Scientist: The target is a bacterial 2-aminomuconate deaminase: MAPDTPSASAGTPATPSSSSAAHNSSRAPEPVGLYPHARRAGNLLFLSGVGPRQRGQKHVPGVELDEDGNILQYDFESQCHAVFQNVRYILEEAGARWEDLVDVTVFLTNMQDDFPAYNRLYAEYFATNQPCRTTVEVNRLPTPIAIELKCIAVMAG

The starting binder is a nanobody: QVQLQESGGGLVQAGGSLRLSCAASGRTRILSMMGWFRQAPGKEREFVAAVRWSDGSTYNADSVKGRFTISRDNAKNTVSLQMNSLKPEDTAVYYCAADPMGIFRAELIDYWGQGTQVTVSS

Computed backbone of the complex, before any changes:
């Protein structure tokens, strides 16, 4: 008998439902591709990458674009606040709390210039729950943004 | 979708007391903090007091420390603000607020009550 599996039919635990549920917030920006804002699998909630774009707006907060759509300048702190608010909207839609965040990966496009402001604002928003954090610099993100988050939460119920 | 309903405001003489109450309903499980802001005519809305749901920690603005006490009843999703030794400068509309992120800054809060008037006469 290759695996040692007990044979007990009486009192057999209910078969766990292997399902995942997609969550889409009406307040977070519309996805730019075929993916949900979040997907729940068991007690884990996986958020898709969250940027600072606001629902219904063409432009990112704190960004000045030229007539061709190229970035002239940007306000990093405005984007950072917007990203954190969008994460909150998605958590609320899924019935999760901010304190349910357990892991946050942060993608910056200008680490040297933006890290001091990023780290200060991050500390303000995550002071009480302190999820695991990874911060990396990337060459670019899919839209003209300076920051994006990838988050995992653990659902209490 | 969290709804907040304040009660307990009114007219009181200086040195008197009032107790405000705020009941939360709807998806209250997402909340991290609840508490109170106030706004006097011609002034910005200012923080008064808050309580954190997870550990019961309380926070008070310096202007009300020693006079106001915030408390919670988790079973009823209710916070109360006991206001003692009231002064005319405490006259304001008091707004209950609820915050899913626990930062409790007015510009980041979406869940507000309709407000209850507190008037302290000399």
């Amino acid at each position: 008998m290759a695996p040692d599996t007990p044979s007990a039919s009486a009192g057999t635990p209910a078969t766990p439902s292997s399902s995942s549920a997609a969550h889409n917030s009406s307040r977070a920006p519309e996805p730019v591709g075929l993916y949900p804002h979040a997907r729940r699998a068991g007690n884990l909630l996986f958020l898709s990458g969250v940027g600072p774009r606001q629902r219904g707006q063409k432009h990112v907060p704190g960004v000045e674009l030229d007539e061709d759509g190229n970035i002239l300048q940007y306000d990093f702190e405005s984007q950072c606040h917007a990203v954190f608010q969008n994460v909150r909207y998605i958590l609320e839609e899924a019935g999760a709390r901010w304190e349910d965040l357990v892991d946050v990966t942060v993608f910056l496009t200008n680490m040297q210039d933006d890290f001091p402001a990023y780290n200060r604002l991050y500390a303000e928003y995550f002071a009480t729950n302190q999820p695991c954090r990874t911060t990396v610099e990337v060459n670019r993100l899919p839209t003209p943004i300076a920051i994006e988050l990838k988050c995992i939460a653990v659902m209490a119920g | 979708q969290v709804q907040l309903q304040e009660s307990g405001g009114g007219l009181v003489q200086a040195g008197g007391s009032l107790r405000l109450s705020c009941a939360a309903s709807g998806r209250t499980r997402i909340l991290s903090m609840m508490g109170w802001f106030r706004q006097a005519p011609g002034k910005e809305r200012e923080f008064v007091a808050a309580v954190r749901w997870s550990d019961g920690s309380t926070y008070n603005a310096d202007s009300v420390k020693g006079r106001f006490t915030i408390s919670r009843d988790n079973a009823k999703n209710t916070v109360s603000l006991q206001m003692n030794s009231l002064k005319p400068e405490d006259t304001a509309v008091y707004y209950c607020a609820a915050d899913p992120m626990g930062i409790f800054r007015a510009e980041l809060i979406d869940y507000w009550g309709q407000g209850t008037q507190v008037t302290v006469s000399s």

Where do they meet?

Colleague: Mainly on the target's helices, around R88, E92, E93, W98, E99, E124 and Y125, and on loop residues nearby. The nanobody starts out using CDR1 and CDR3. Numbering runs sequentially along each chain, and both have an R27. All structures and outcomes here are computed, not measured, with each substitution's effect inferred from a modelled complex. Each variant is compared with the reference, the best design so far.

Scientist: What does L108→Y/D110→L do in the binder's CDR3?

Colleague: Predicted affinity falls sharply. In the reference, L108 rests against target Y125, and D110 forms salt bridges with target R27 and R88. The variant cannot be placed reliably. Leucine cannot pair with arginines as aspartate does, which is a plausible cause, but the bulkier tyrosine could also contribute.

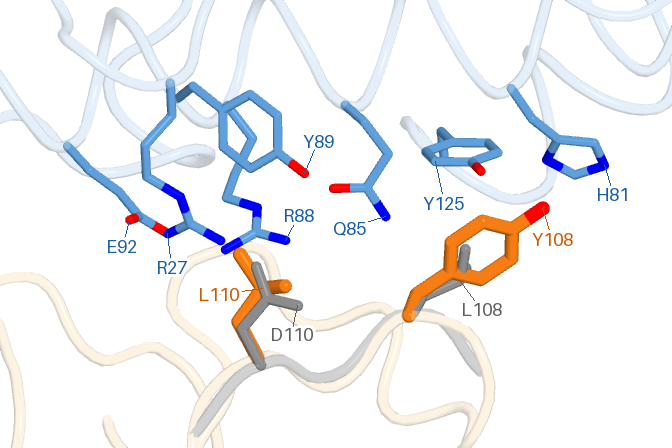
L108→Y/D110→L laid onto the reference pose near target R27, R88 and Y125, with old side chains gray, new ones orange and target residues blue. The close-ups each come from a single predicted structure, whose polar contacts are dashed; the discussion ignores those that don't recur across predictions.

Scientist: And I30→S, in CDR1?

Colleague: Predicted affinity rises, and this becomes the reference. Serine keeps isoleucine's packing against target E92 and adds a hydrogen bond to the backbone of target A96. A small polar residue seems to suit this spot beside a loop. Binder R27 also trades its hydrogen bond to the target's E92 backbone for a salt bridge with E93.

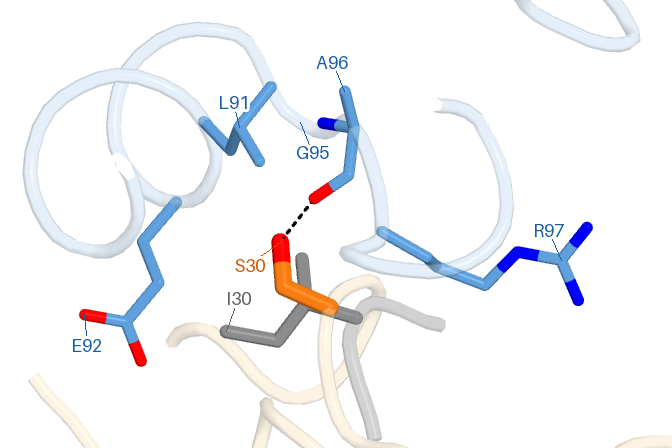
I30→S beside target E92, G95 and A96.

Scientist: What about R27→Q/R105→M on the binder?

Colleague: There is a large fall in predicted affinity, and no dependable pose. R27 in CDR1 pairs with target E93 and bonds to its backbone, while R105 in CDR3 packs and pairs with target E124. Neutral replacements cannot form those salt bridges, although their separate costs are unknown.

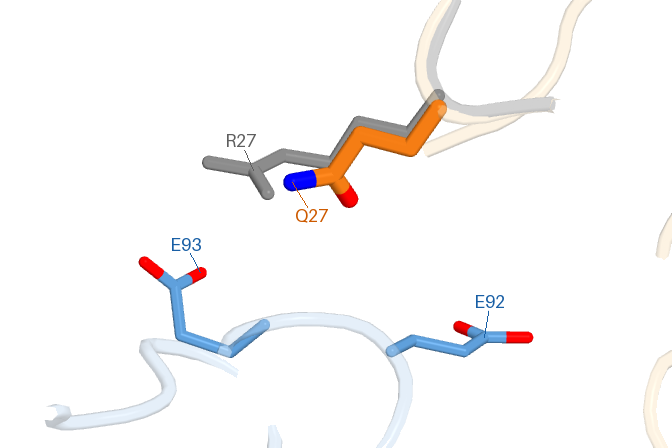
R27→Q near target E92 and E93.

Scientist: How does Y111→H fare, at the end of CDR3?

Colleague: Predicted affinity drops steeply. The tyrosine hydrogen-bonds to target R27 and E92 and lies against E92. With histidine, the binder's position is uncertain. Histidine is also aromatic and polar, but it is shorter and may not reach the same partners.

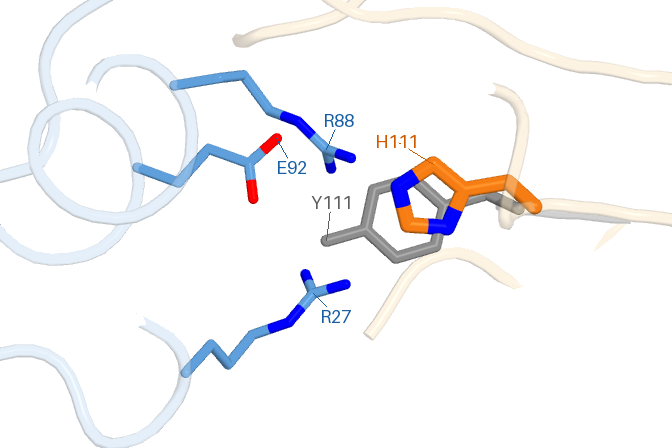
Y111→H with target R27, R88 and E92.

Scientist: What happens with S30→P/P100→A?

Colleague: Predicted affinity falls a long way, and the complex has no clear arrangement. Proline at binder position 30 has neither a hydroxyl nor a backbone NH to offer target A96. Alanine at 100 gives up a rigid CDR3 ring that sits against target R88 and E92. Either substitution could reshape its loop.

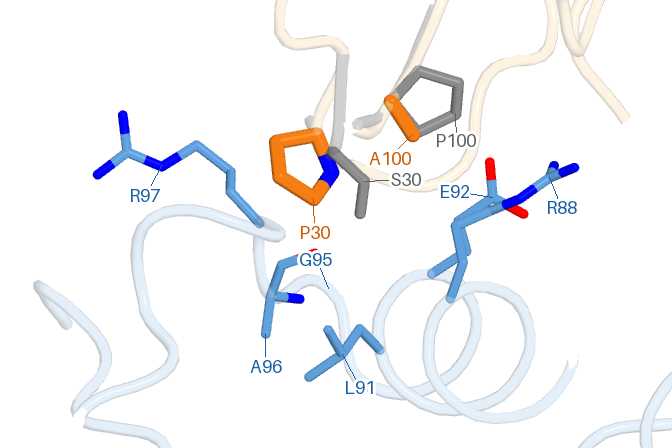
S30→P/P100→A laid onto the reference pose near target R88, E92 and A96.

Scientist: And M101→I, in CDR3?

Colleague: It raises predicted affinity and joins S30 in the reference. Isoleucine packs against the same target residues as methionine, R88, W98 and Y125, and binder I103 picks up contact with target E124. A stiffer, branched hydrophobic side chain may sit better on this partly aromatic patch, though the contacts alone say little about why.

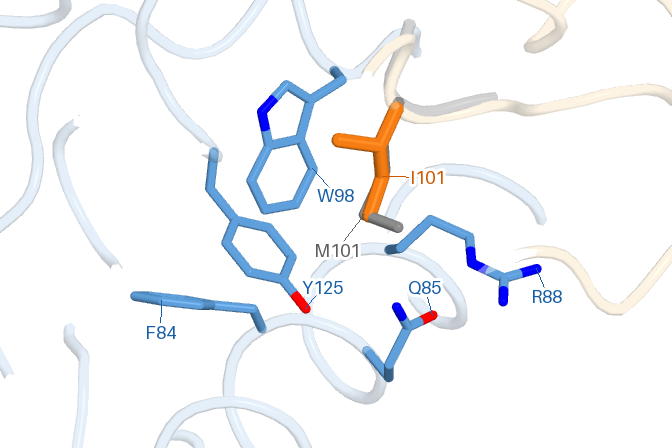
M101→I among target R88, W98 and Y125.

Scientist: What comes of S30→T/Y111→F?

Colleague: A large fall in predicted affinity. T30 lies against target G95 and A96, without serine's backbone hydrogen bond or its packing on E92. F111, lacking the hydroxyl, only grazes target R27, R88 and E92. Binder R27 gains a bond to the target's E92 backbone, and binder R105 gains packing on target E124, but these apparently do not compensate. Both substituted positions lose hydrogen bonds, so neither can be singled out.

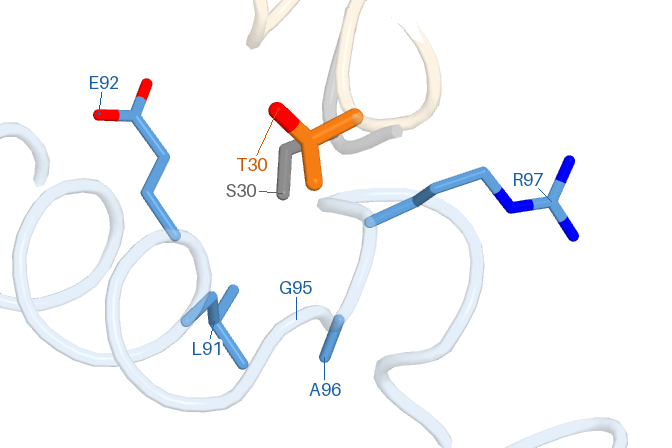
S30→T beside target E92, G95 and A96.

Scientist: How about L108→G?

Colleague: Predicted affinity falls heavily, with no trustworthy pose. By now the binder's L108 only brushes target H81, Q85 and Y125, so lost contacts hardly explain it. Leucine may support the shape of CDR3, which flexible glycine would loosen.

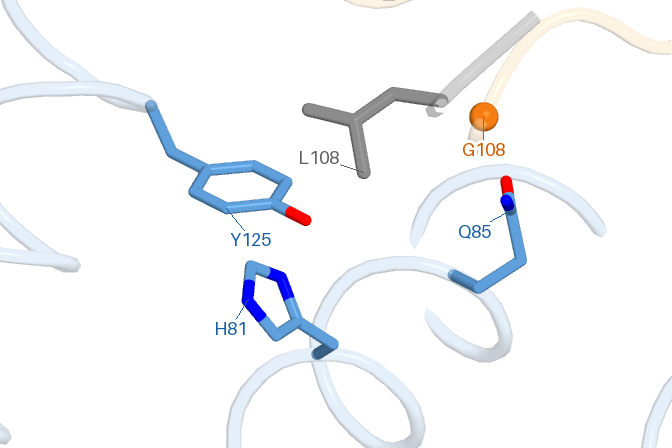
L108→G near target H81, Q85 and Y125.

Scientist: What does W53→L do in CDR2?

Colleague: Predicted affinity is essentially unchanged, and the reference keeps W53. Neither side chain makes lasting contact with the target, which probably explains why the smaller one is tolerated.

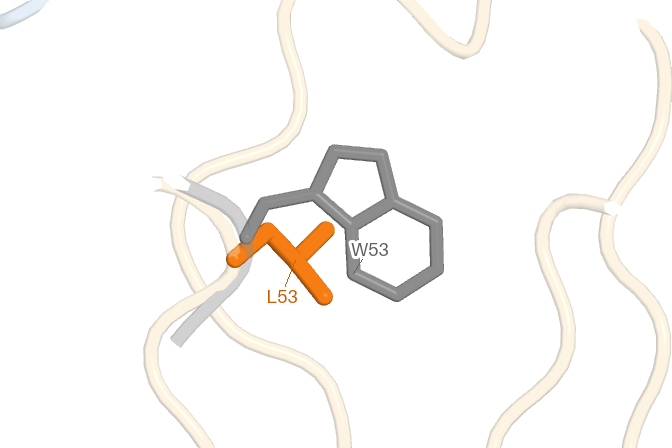
W53→L, with no target residue close enough to be drawn.

Scientist: And L108→H?

Colleague: Predicted affinity falls. Histidine packs against target H81, which leucine only skims, so a closer contact is not necessarily a gain. As with glycine, the loss may reflect how leucine's hydrophobic side chain supports the binder's own loop.

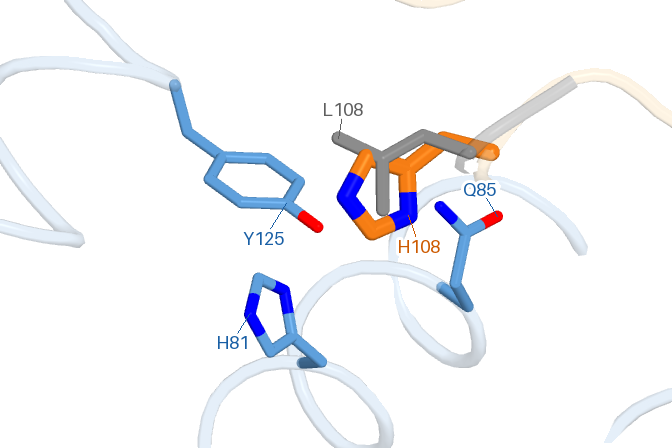
L108→H near target H81, Q85 and Y125.

Scientist: What is the effect of Y111→E?

Colleague: Predicted affinity goes down sharply. Glutamate forms a salt bridge with target R27, but it also puts a negative charge close to target E92. Repulsion and the lost ring packing probably outweigh the new pairing. Neutral tyrosine can bond to both oppositely charged neighbours.

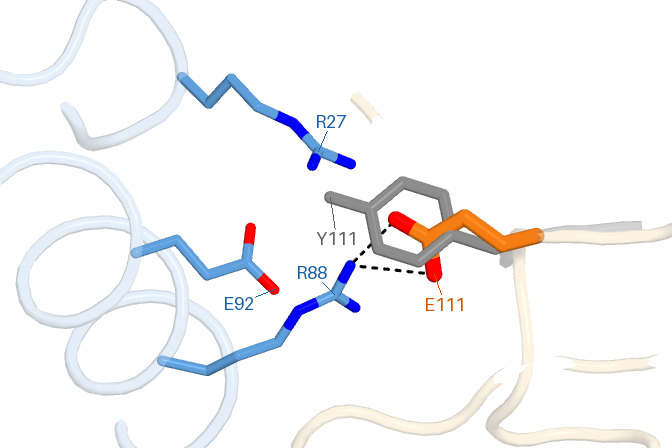
Y111→E with target R27, R88 and E92.

Scientist: And Y111→L?

Colleague: That also brings a steep fall in predicted affinity. Leucine has only a glancing contact with target R88, and the hydrogen bonds to target R27 and E92 are gone, along with the packing on E92. Hydrophobic bulk seems insufficient among these charged residues.

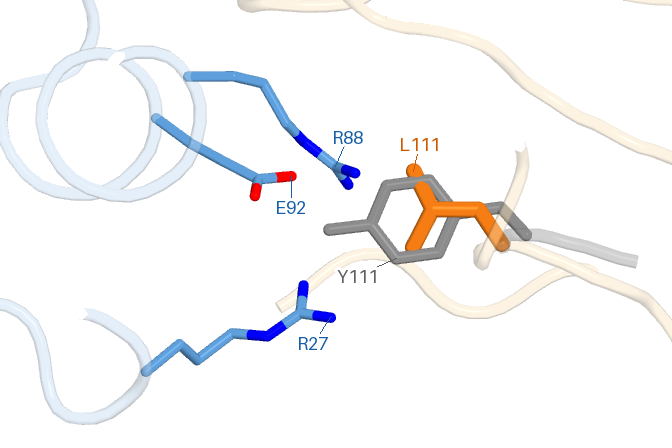
Y111→L with target R27, R88 and E92.

Scientist: How does I103→K fare in CDR3?

Colleague: Predicted affinity falls far below the reference. Isoleucine packs against target E124 and Y125, whereas the lysine variant has no settled pose. Lysine could in principle pair with the glutamate, but this position seems to need nonpolar packing, and partly burying a charge is costly.

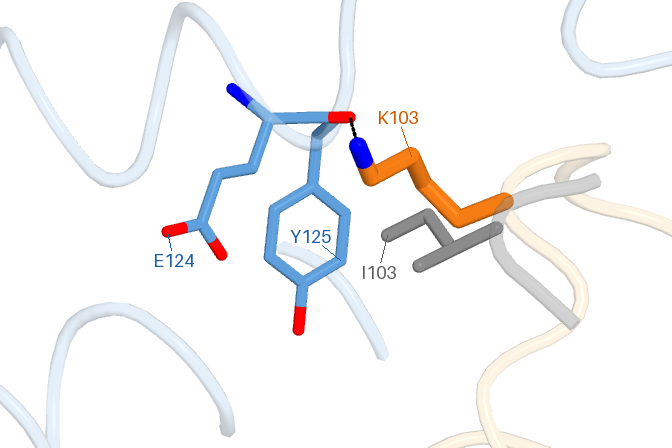
I103→K beside target E124 and Y125.

Scientist: What about I103→L/Y111→T?

Colleague: Predicted affinity falls. L103 retains the packing on target E124 and Y125, while T111 has no persistent contact. Threonine's hydroxyl presumably sits too near the backbone to reach tyrosine's partners. That points toward position 111, but leucine's own effect is not isolated.

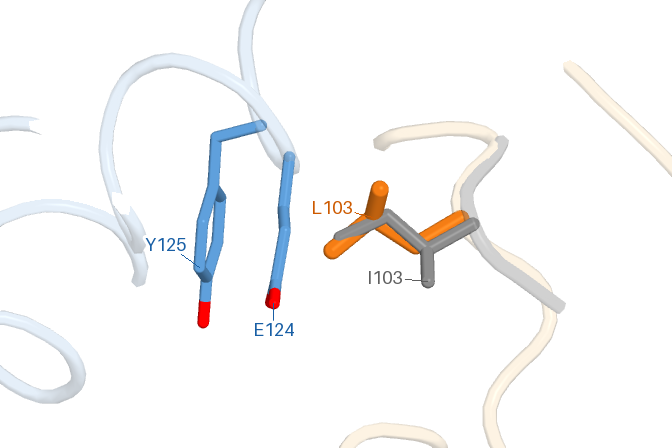
I103→L beside target E124 and Y125.

Scientist: And Y111→I?

Colleague: Predicted affinity falls, though by less than with leucine. Isoleucine likewise just grazes target R88 and loses tyrosine's hydrogen bonds and packing. The contacts do not explain the difference between the two isomers.

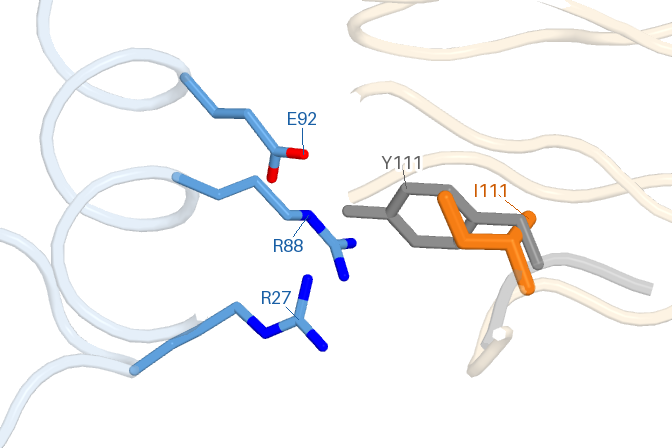
Y111→I with target R27, R88 and E92.

Scientist: What does L31→I/S32→T do in CDR1?

Colleague: Predicted affinity rises, and both substitutions enter the reference. I31 lightly touches target R97, where leucine has no regular contact. T32 packs against target E99 in place of serine's hydrogen bond. CDR2 also engages: binder R52 forms a salt bridge with E99 and packs on target T128, while binder S54 hydrogen-bonds to E99. The branched side chains may settle CDR1 in a way that brings CDR2 closer, but the credit belongs to the pair.

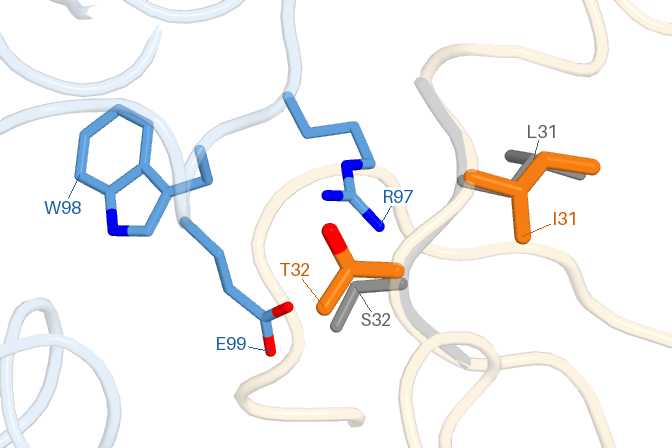
L31→I/S32→T near target R97, W98 and E99.

Scientist: Which design is best overall?

Colleague: The one carrying I30→S/L31→I/S32→T/M101→I: QVQLQESGGGLVQAGGSLRLSCAASGRTRSITMMGWFRQAPGKEREFVAAVRWSDGSTYNADSVKGRFTISRDNAKNTVSLQMNSLKPEDTAVYYCAADPIGIFRAELIDYWGQGTQVTVSS

Its predicted affinity is far above that of the starting design, although confidence in the modelled interface is only moderate.

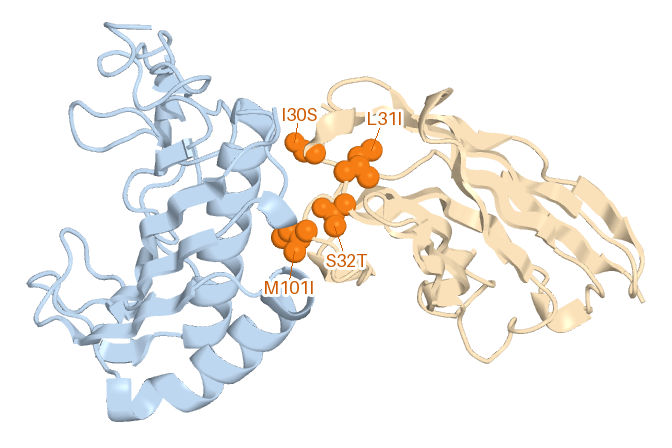
The whole final complex, with the target pale blue, the binder pale orange and side chains that differ from the start as orange spheres.

Scientist: So what does this target want from a binder?

Colleague: The predictions favor a nonpolar CDR3 centre surrounded by matching polar groups. Binder P100, I101 and I103 cover target R88, W98, E124 and Y125, with isoleucine preferred over methionine at 101. Around them, binder R27 and R105 pair with target E93 and E124, and binder D110 with target R27 and R88, though these charges are only varied alongside other substitutions. Binder Y111 offers a long ring and a hydroxyl that spans target R27 and E92, and every variant replacing it has lower predicted affinity.

In CDR1, the predictions favor a small hydrogen-bonding serine at 30 beside target A96, and the I31/T32 pair, which comes with binder R52 and S54 engaging target E99. Position 53 tolerates leucine. They argue against lysine at 103, an acid facing target E92, and glycine or histidine at 108, where leucine appears to matter despite its faint contact with the target.